User: The target is a transporter substrate-binding domain-containing protein from Alphaproteobacteria.

Target sequence: MEPFQSRGRLIAGVSFDIPGMGYKDPRTGALSGFEIGVAKAVGEKLVGSADRVDFVQVKDQERIAEIDCGDVDMVVSQLTITPDRAEQVDFSIPYCTTREGILVPAGSPIARFEDLGGRRIAVTRGSVSLRRMTAALPSLPGATLVLTDLSVGNLEAVEAGQADAASNDMINLTMLRMGTGRPEAFTLIDIGARFDPKPFGIAVKKGSPGFVALLNEAIGVMTADGTIHKLLDAAIASFGNVG

Starting minibinder: MTYKEKVEELIDNAKTEEDIEEADKVYEQMREMLLSGNLSKEDQKMVLELINEYALFYMLRFVER

Modelled complex:
Amino acid sequence: MEPFQSRGRLIAGVSFDIPGMGYKDPRTGALSGFEIGVAKAVGEKLVGSADRVDFVQVKDQERIAEIDCGDVDMVVSQLTITPDRAEQVDFSIPYCTTREGILVPAGSPIARFEDLGGRRIAVTRGSVSLRRMTAALPSLPGATLVLTDLSVGNLEAVEAGQADAASNDMINLTMLRMGTGRPEAFTLIDIGARFDPKPFGIAVKKGSPGFVALLNEAIGVMTADGTIHKLLDAAIASFGNVG
Amino acid sequence: MTYKEKVEELIDNAKTEEDIEEADKVYEQMREMLLSGNLSKEDQKMVLELINEYALFYMLRFVER
């Protein structure tokens, strides 16, 4: 029996800084976004109610450690399934698959991956994007990395002129761009053709095959019946309401 | 060309309303395939991955409108 089953509650590690994905309104404390919805829907199936899911913030670099120490039961925070991570945690099947992307100011001369030479690229500590850009630096003469602690920090660095571009998941950049209320101020560039896809899985403690099986069944049903799609629709629609 | 490659090409290249309608039909077909219970575990994984790619396509098209 998993600890969450004995407790009757799930503790989910999520992002708090990404409107549309995982966001905590600093004025009201209300949590919203696609991944909040996914975690709540999983809670309905696994512990009987969305109200039995407790949320804590995890930063990208803390996600695996929070699982290992037992501070969270699961992480739902844009954690790309990779072979090295799968040695450290167990993953569900993907609930979302995205691609590597670049965000730049509108009018930027950066239009493709190769244009990153000589540029300052904002990337978040603990991200696959940091690894990919680090590995790509030999092919991008003069490029440097601007390291951030949160995804919102990448957008802020570009806005402040401290970075020329940000690299992250296309869905992450899209939601951050929409969350500004002025999405036309930025251009997104899909560079996924140069990299493997980015499937997001729910991560749990290594050696949890029963928990993984429950998650896979829940995600499989939610994918097949359109719940995942509706949750994404709701996240996108939320930007029209803040208008 | 494999089924996966054909679906990915359709999703990636849809530009007209007619293309988008065709992608929506394929999305519904993929959901029906999952609900049928007739897929191998390997095919279930492939179809789930394609549905997740459709979700990104949909989101990008929605925000560009």

All structures and binding effects here come from computation rather than measurement. What does M59F do to the binder?

Reply: Predicted affinity decreases. M59, on the binder's third helix, lies against target residues I171, T174, M175, L232 and I236. The mutant cannot be placed reliably, but a rigid ring may fit this largely nonpolar patch less well than flexible methionine. The starting design remains the template for the next mutant.

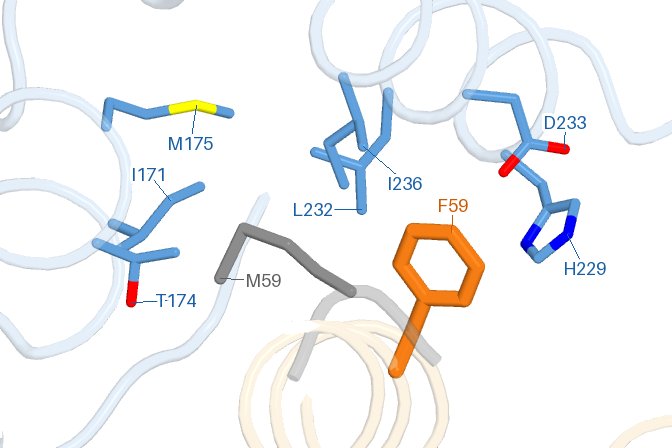
M59F, with the old side chain gray, the new one orange, and target residues including I171, T174, L232 and I236 blue. The close-ups each come from a single predicted structure, whose polar contacts are dashed; the text goes by what most predictions agree on, which may be fewer bonds.

User: What about Y27S with L35I?

Reply: The pair is predicted to be deleterious. On the binder's second helix, Y27 rests against target H229 and L35 against target A224. Serine removes a ring and isoleucine branches closer to the backbone. Either could loosen the fit, but there is no dependable structure to inspect.

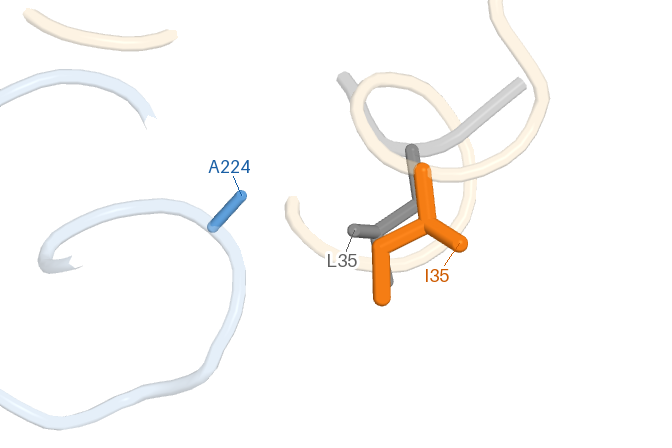
L35I beside target A224.

User: How does R31K with L56N fare?

Reply: It lowers predicted affinity. Binder R31 hydrogen-bonds to the target backbone at A224 and D225, while L56 meets target T98, R99 and M170. The mutant's placement is uncertain. Lysine may not reproduce arginine's hydrogen bonds, or polar asparagine may be a poor replacement for leucine.

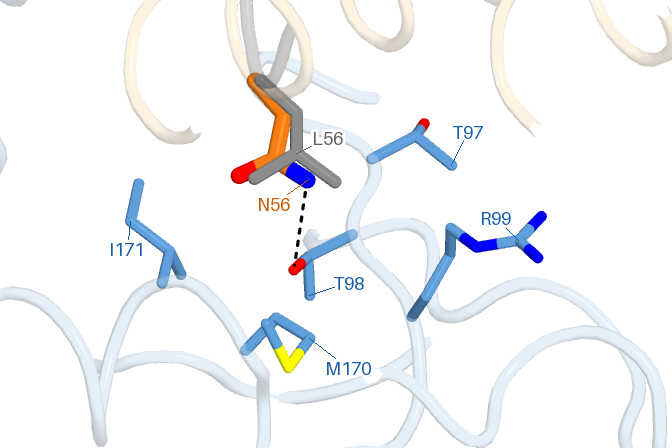
L56N near target T98, R99 and M170.

User: And Y27S together with A55P?

Reply: This mutant is predicted to be deleterious. Binder A55 only grazes target L232, but it sits within the third helix, which proline could distort. Serine also removes the ring that meets target H229. No reliable binding mode emerges, and either substitution could be responsible.

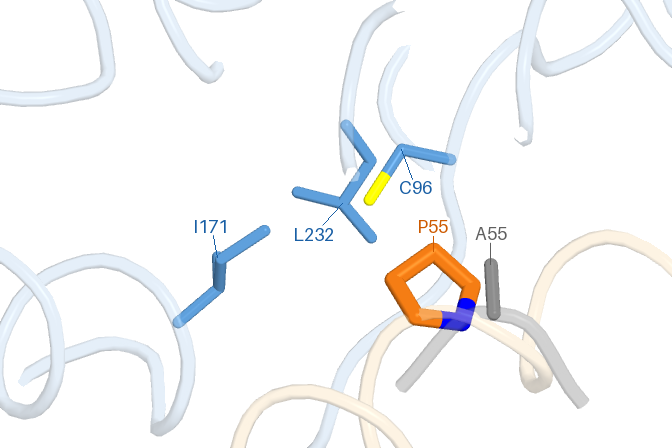
A55P with target C96, I171 and L232.

User: What happens with L35I and M59L?

Reply: Predicted affinity falls. Both substitutions keep hydrophobic side chains but change their shape, at positions facing target A224 and the patch around target I171 and L232. Hydrophobicity alone therefore seems insufficient, although the modelled complex is uncertain and the two effects cannot be separated.

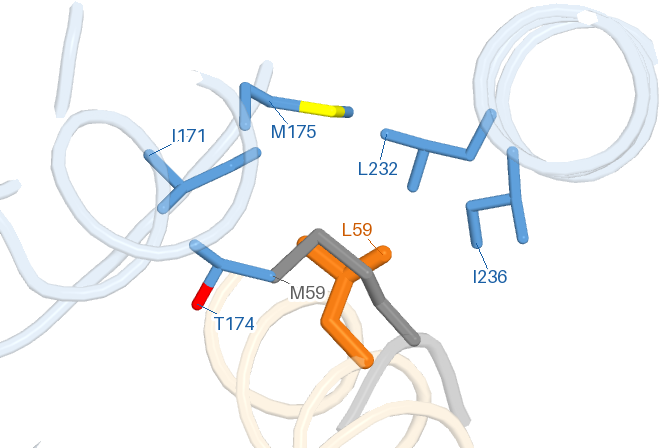
M59L among target I171, T174, M175, L232 and I236.

User: What is the effect of R31V with I51N?

Reply: The effect is predicted to be deleterious. Valine's side chain cannot make R31's hydrogen bonds to the target backbone, and asparagine puts an amide where binder I51 leans on target T223. Both are plausible costs, though the mutant's own contacts are unresolved.

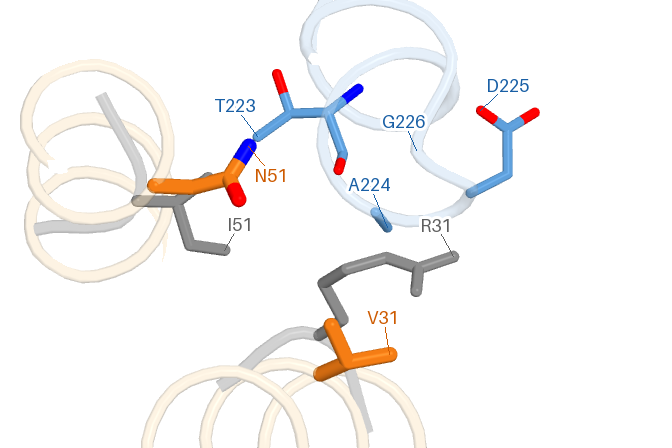
R31V and I51N, laid onto the template's pose, near target T223, A224 and D225.

User: What about N52V alone?

Reply: Predicted affinity decreases. Binder N52, on the third helix, hydrogen-bonds to the backbone of target P94 and lies along the target strand at C96 and T97. The mutant has no trustworthy placement, but valine lacks a polar group, suggesting that this site favors a hydrogen-bonding side chain.

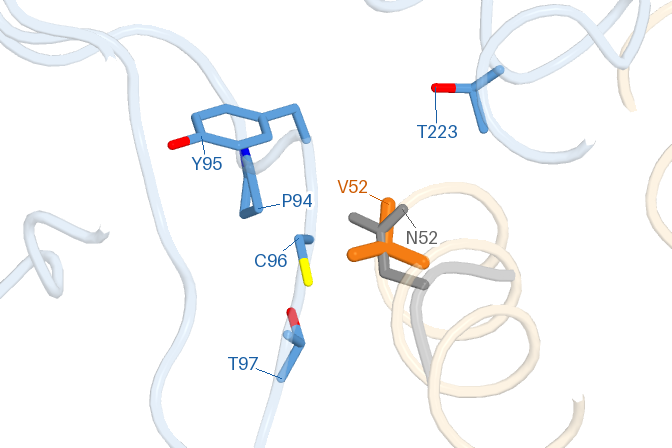
N52V beside target P94, Y95, C96 and T97.

User: How does F62K do?

Reply: Predicted affinity increases greatly. F62, near the end of the binder's third helix, rests on target I236. Lysine keeps that contact and adds a salt bridge to target D233, while binder V63 also reaches I236. A hydrocarbon stem with a positive tip appears well suited to neighboring nonpolar and acidic residues. This mutant becomes the template.

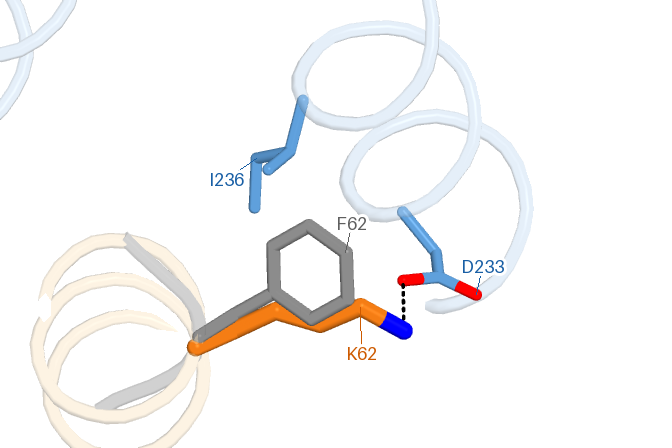
F62K with target D233 and I236.

User: What does Y58R do on that template?

Reply: It is predicted to be strongly deleterious. Binder Y58 lies against target H229 and D233 and hydrogen-bonds to the latter, whereas arginine finds no lasting partner. The binder shifts: its D12 and E53 form salt bridges with target R99, but R31 loses its bond to target D225, L56 leaves R99 and M59 leaves target I171. A nearby acid apparently does not guarantee a useful site for positive charge.

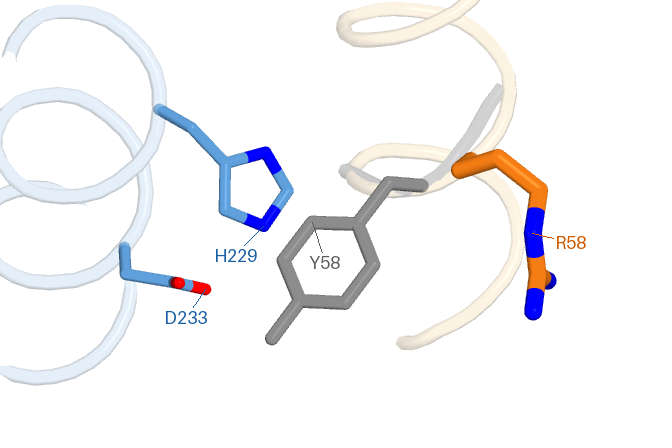
Y58R near target H229 and D233.

User: And L34F?

Reply: Predicted affinity goes down. Leucine and phenylalanine both touch target A224 from the second helix. Elsewhere, binder L56 trades target R99 for I171, and binder L60 gains target T174. The larger ring may nudge the interface, but these contacts do not clearly explain the loss.

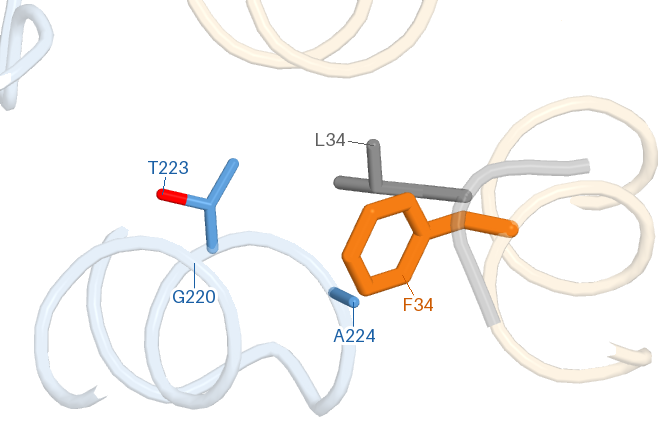
L34F near target G220, T223 and A224.

User: What comes of N52H with Y58N?

Reply: Together they are predicted to be highly beneficial. In the template, N52 touches target C96 and T97. Histidine extends this to target P94 and Y95 and hydrogen-bonds to T97. Meanwhile, N58 only brushes target H229 and D233, where tyrosine sits closely. A polar ring covering more of the strand is a plausible source of the gain, but neither substitution is tested alone. Both enter the template.

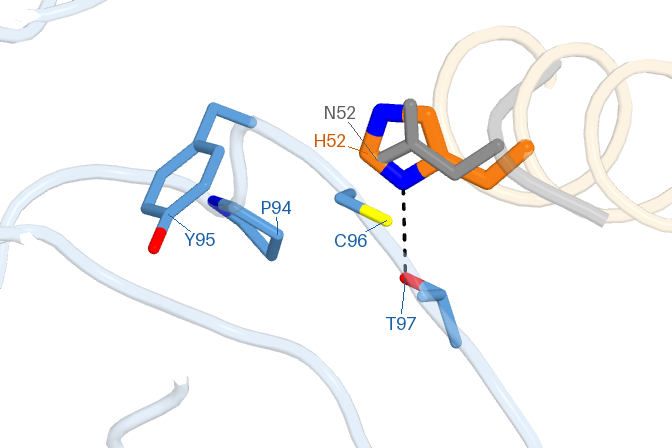
N52H alongside target P94, Y95, C96 and T97.

User: How about L35F?

Reply: It is predicted to be about neutral. Phenylalanine makes only glancing contact with target A224, where leucine rests more fully. Binder R31 gains packing against A224, while binder E64 loses a salt bridge to target R177. Position 35 seems to tolerate a ring without profiting from it, and the template keeps leucine.

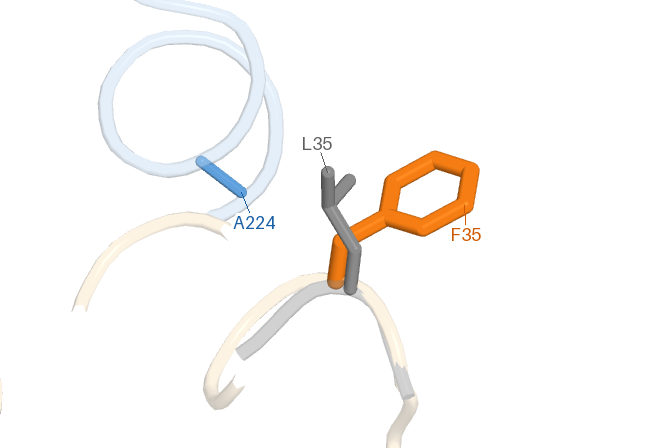
L35F beside target A224.

User: What do Y27S and K62R do together?

Reply: Predicted affinity drops sharply. Neither new residue holds on to the target, so both Y27's contact with target H229 and K62's salt bridge to target D233 disappear. The binder moves, its H52 switching hydrogen bonds from target T97 to the P94 backbone, while L56 and M59 lose target R99 and I171, respectively. Keeping the positive charge does not preserve the bridge here, though Y27S could be the cause.

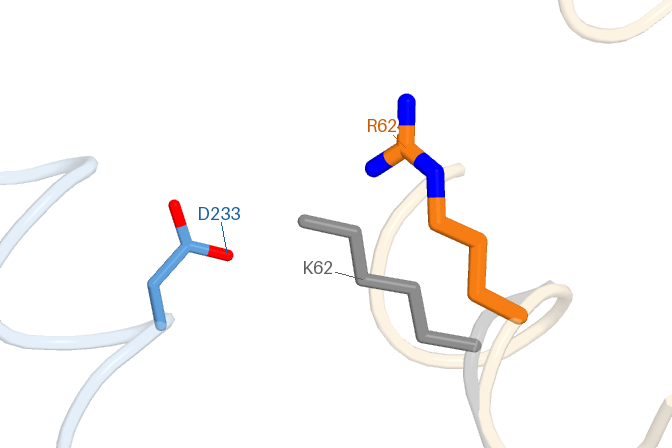
K62R with target D233.

User: What about Y54F?

Reply: This substitution is predicted to be strongly deleterious. It removes only a hydroxyl from the binder's third helix, and both rings just skim target H229. The contacts do not explain so large an effect.

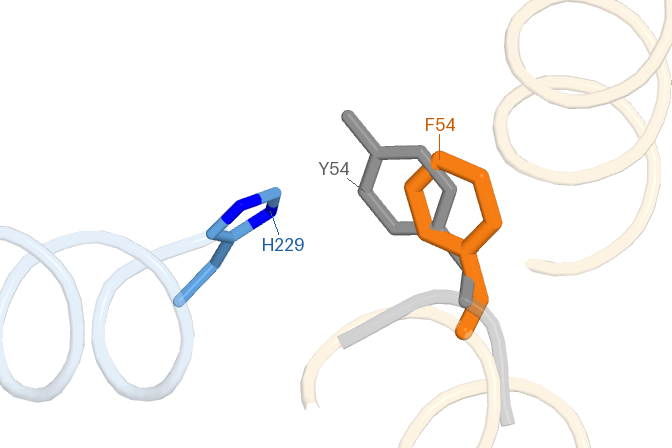
Y54F near target H229.

User: And Y27T with R31M?

Reply: There is a large decrease in predicted affinity. Threonine does not maintain tyrosine's contact with target H229. Methionine loses arginine's hydrogen bond to the target A224 backbone and only grazes T223. Binder H52 exchanges its bond to target T97 for bonds to P94 and T223, while L56 loses target R99 and M59 loses target T174. The original pair on the second helix may help hold the third helix in position.

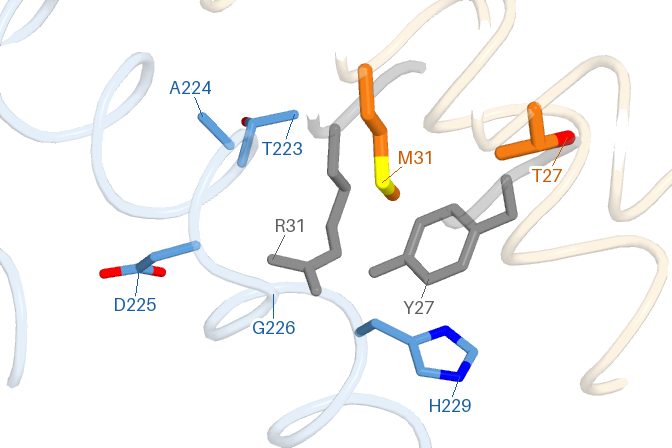
R31M and Y27T near target T223, A224, D225 and H229.

User: What happens with K62F?

Reply: Restoring phenylalanine is predicted to be deleterious. The salt bridge to target D233 goes, leaving just a light touch on target I236. This agrees with F62K and supports the idea that the charge pair matters, so lysine stays.

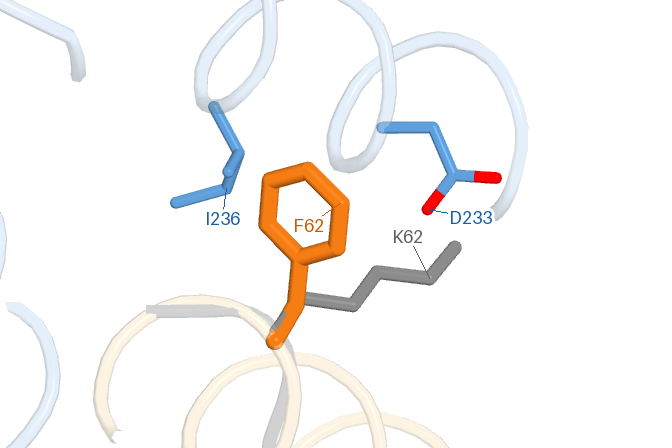
K62F with target D233 and I236.

User: How does A55M with V63A fare?

Reply: Predicted affinity increases. Where A55 scarcely reaches target L232, methionine settles against both H229 and L232. Alanine at 63 keeps valine's contact with target M178 but gives up T174 and I236. Binder R31 gains packing on target A224 and D225, and Y54 on H229, while binder L48 leaves target T223. Methionine may fill spare room beside the target helix, though its effect cannot be separated from that of V63A. Both are carried forward.

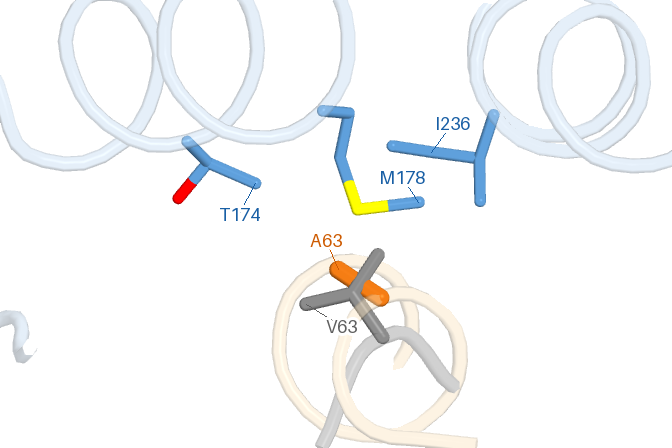
V63A near target T174, M178 and I236.

User: Which design is best overall?

Reply: The one combining N52H, A55M, Y58N, F62K and V63A. Its predicted affinity is far higher than the starting design's, and its interface is modelled with confidence.

Final sequence: MTYKEKVEELIDNAKTEEDIEEADKVYEQMREMLLSGNLSKEDQKMVLELIHEYMLFNMLRKAER

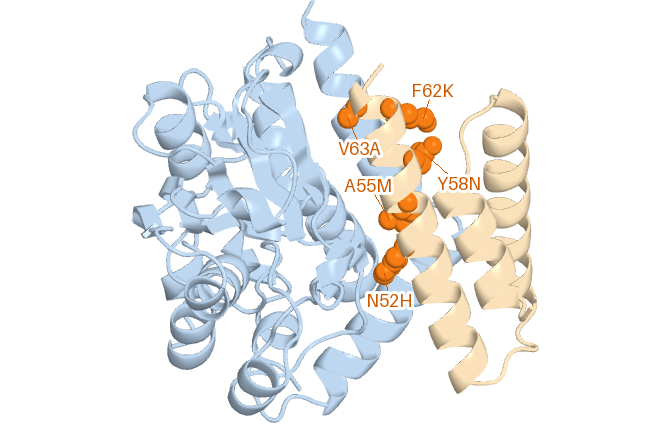
The final complex, with the target pale blue, the binder pale orange and the side chains that differ from the start as orange spheres.

User: What does this target want from a binder?

Reply: The predictions favor a third helix with a nonpolar center and specific polar contacts on either side. Flexible methionine at binder position 59 suits target I171, T174, L232 and I236. Methionine at 55, favored together with alanine at 63, extends the packing to target H229, while binder L56 and L60 cover target T98, R99 and M170.

The clearest preference is for lysine at 62, opposite target D233. Position 52 appears to favor a hydrogen-bonding side chain along target P94 to T97. Histidine does best there when paired with asparagine at 58, which hydrogen-bonds to target H229 and D233 in the final model. Binder E64 adds a salt bridge to target R177, and position 54 favors tyrosine over phenylalanine for reasons that remain unclear.

On the second helix, the predictions favor keeping Y27 against target H229 and R31 bonded to the target A224 backbone, though both are only ever changed in double mutants. Leucine is preferred to phenylalanine at 34, while 35 accepts either. The predictions argue against phenylalanine at 59, valine at 52 and arginine at 58, and, less directly, against proline within the third helix or asparagine in place of I51 or L56.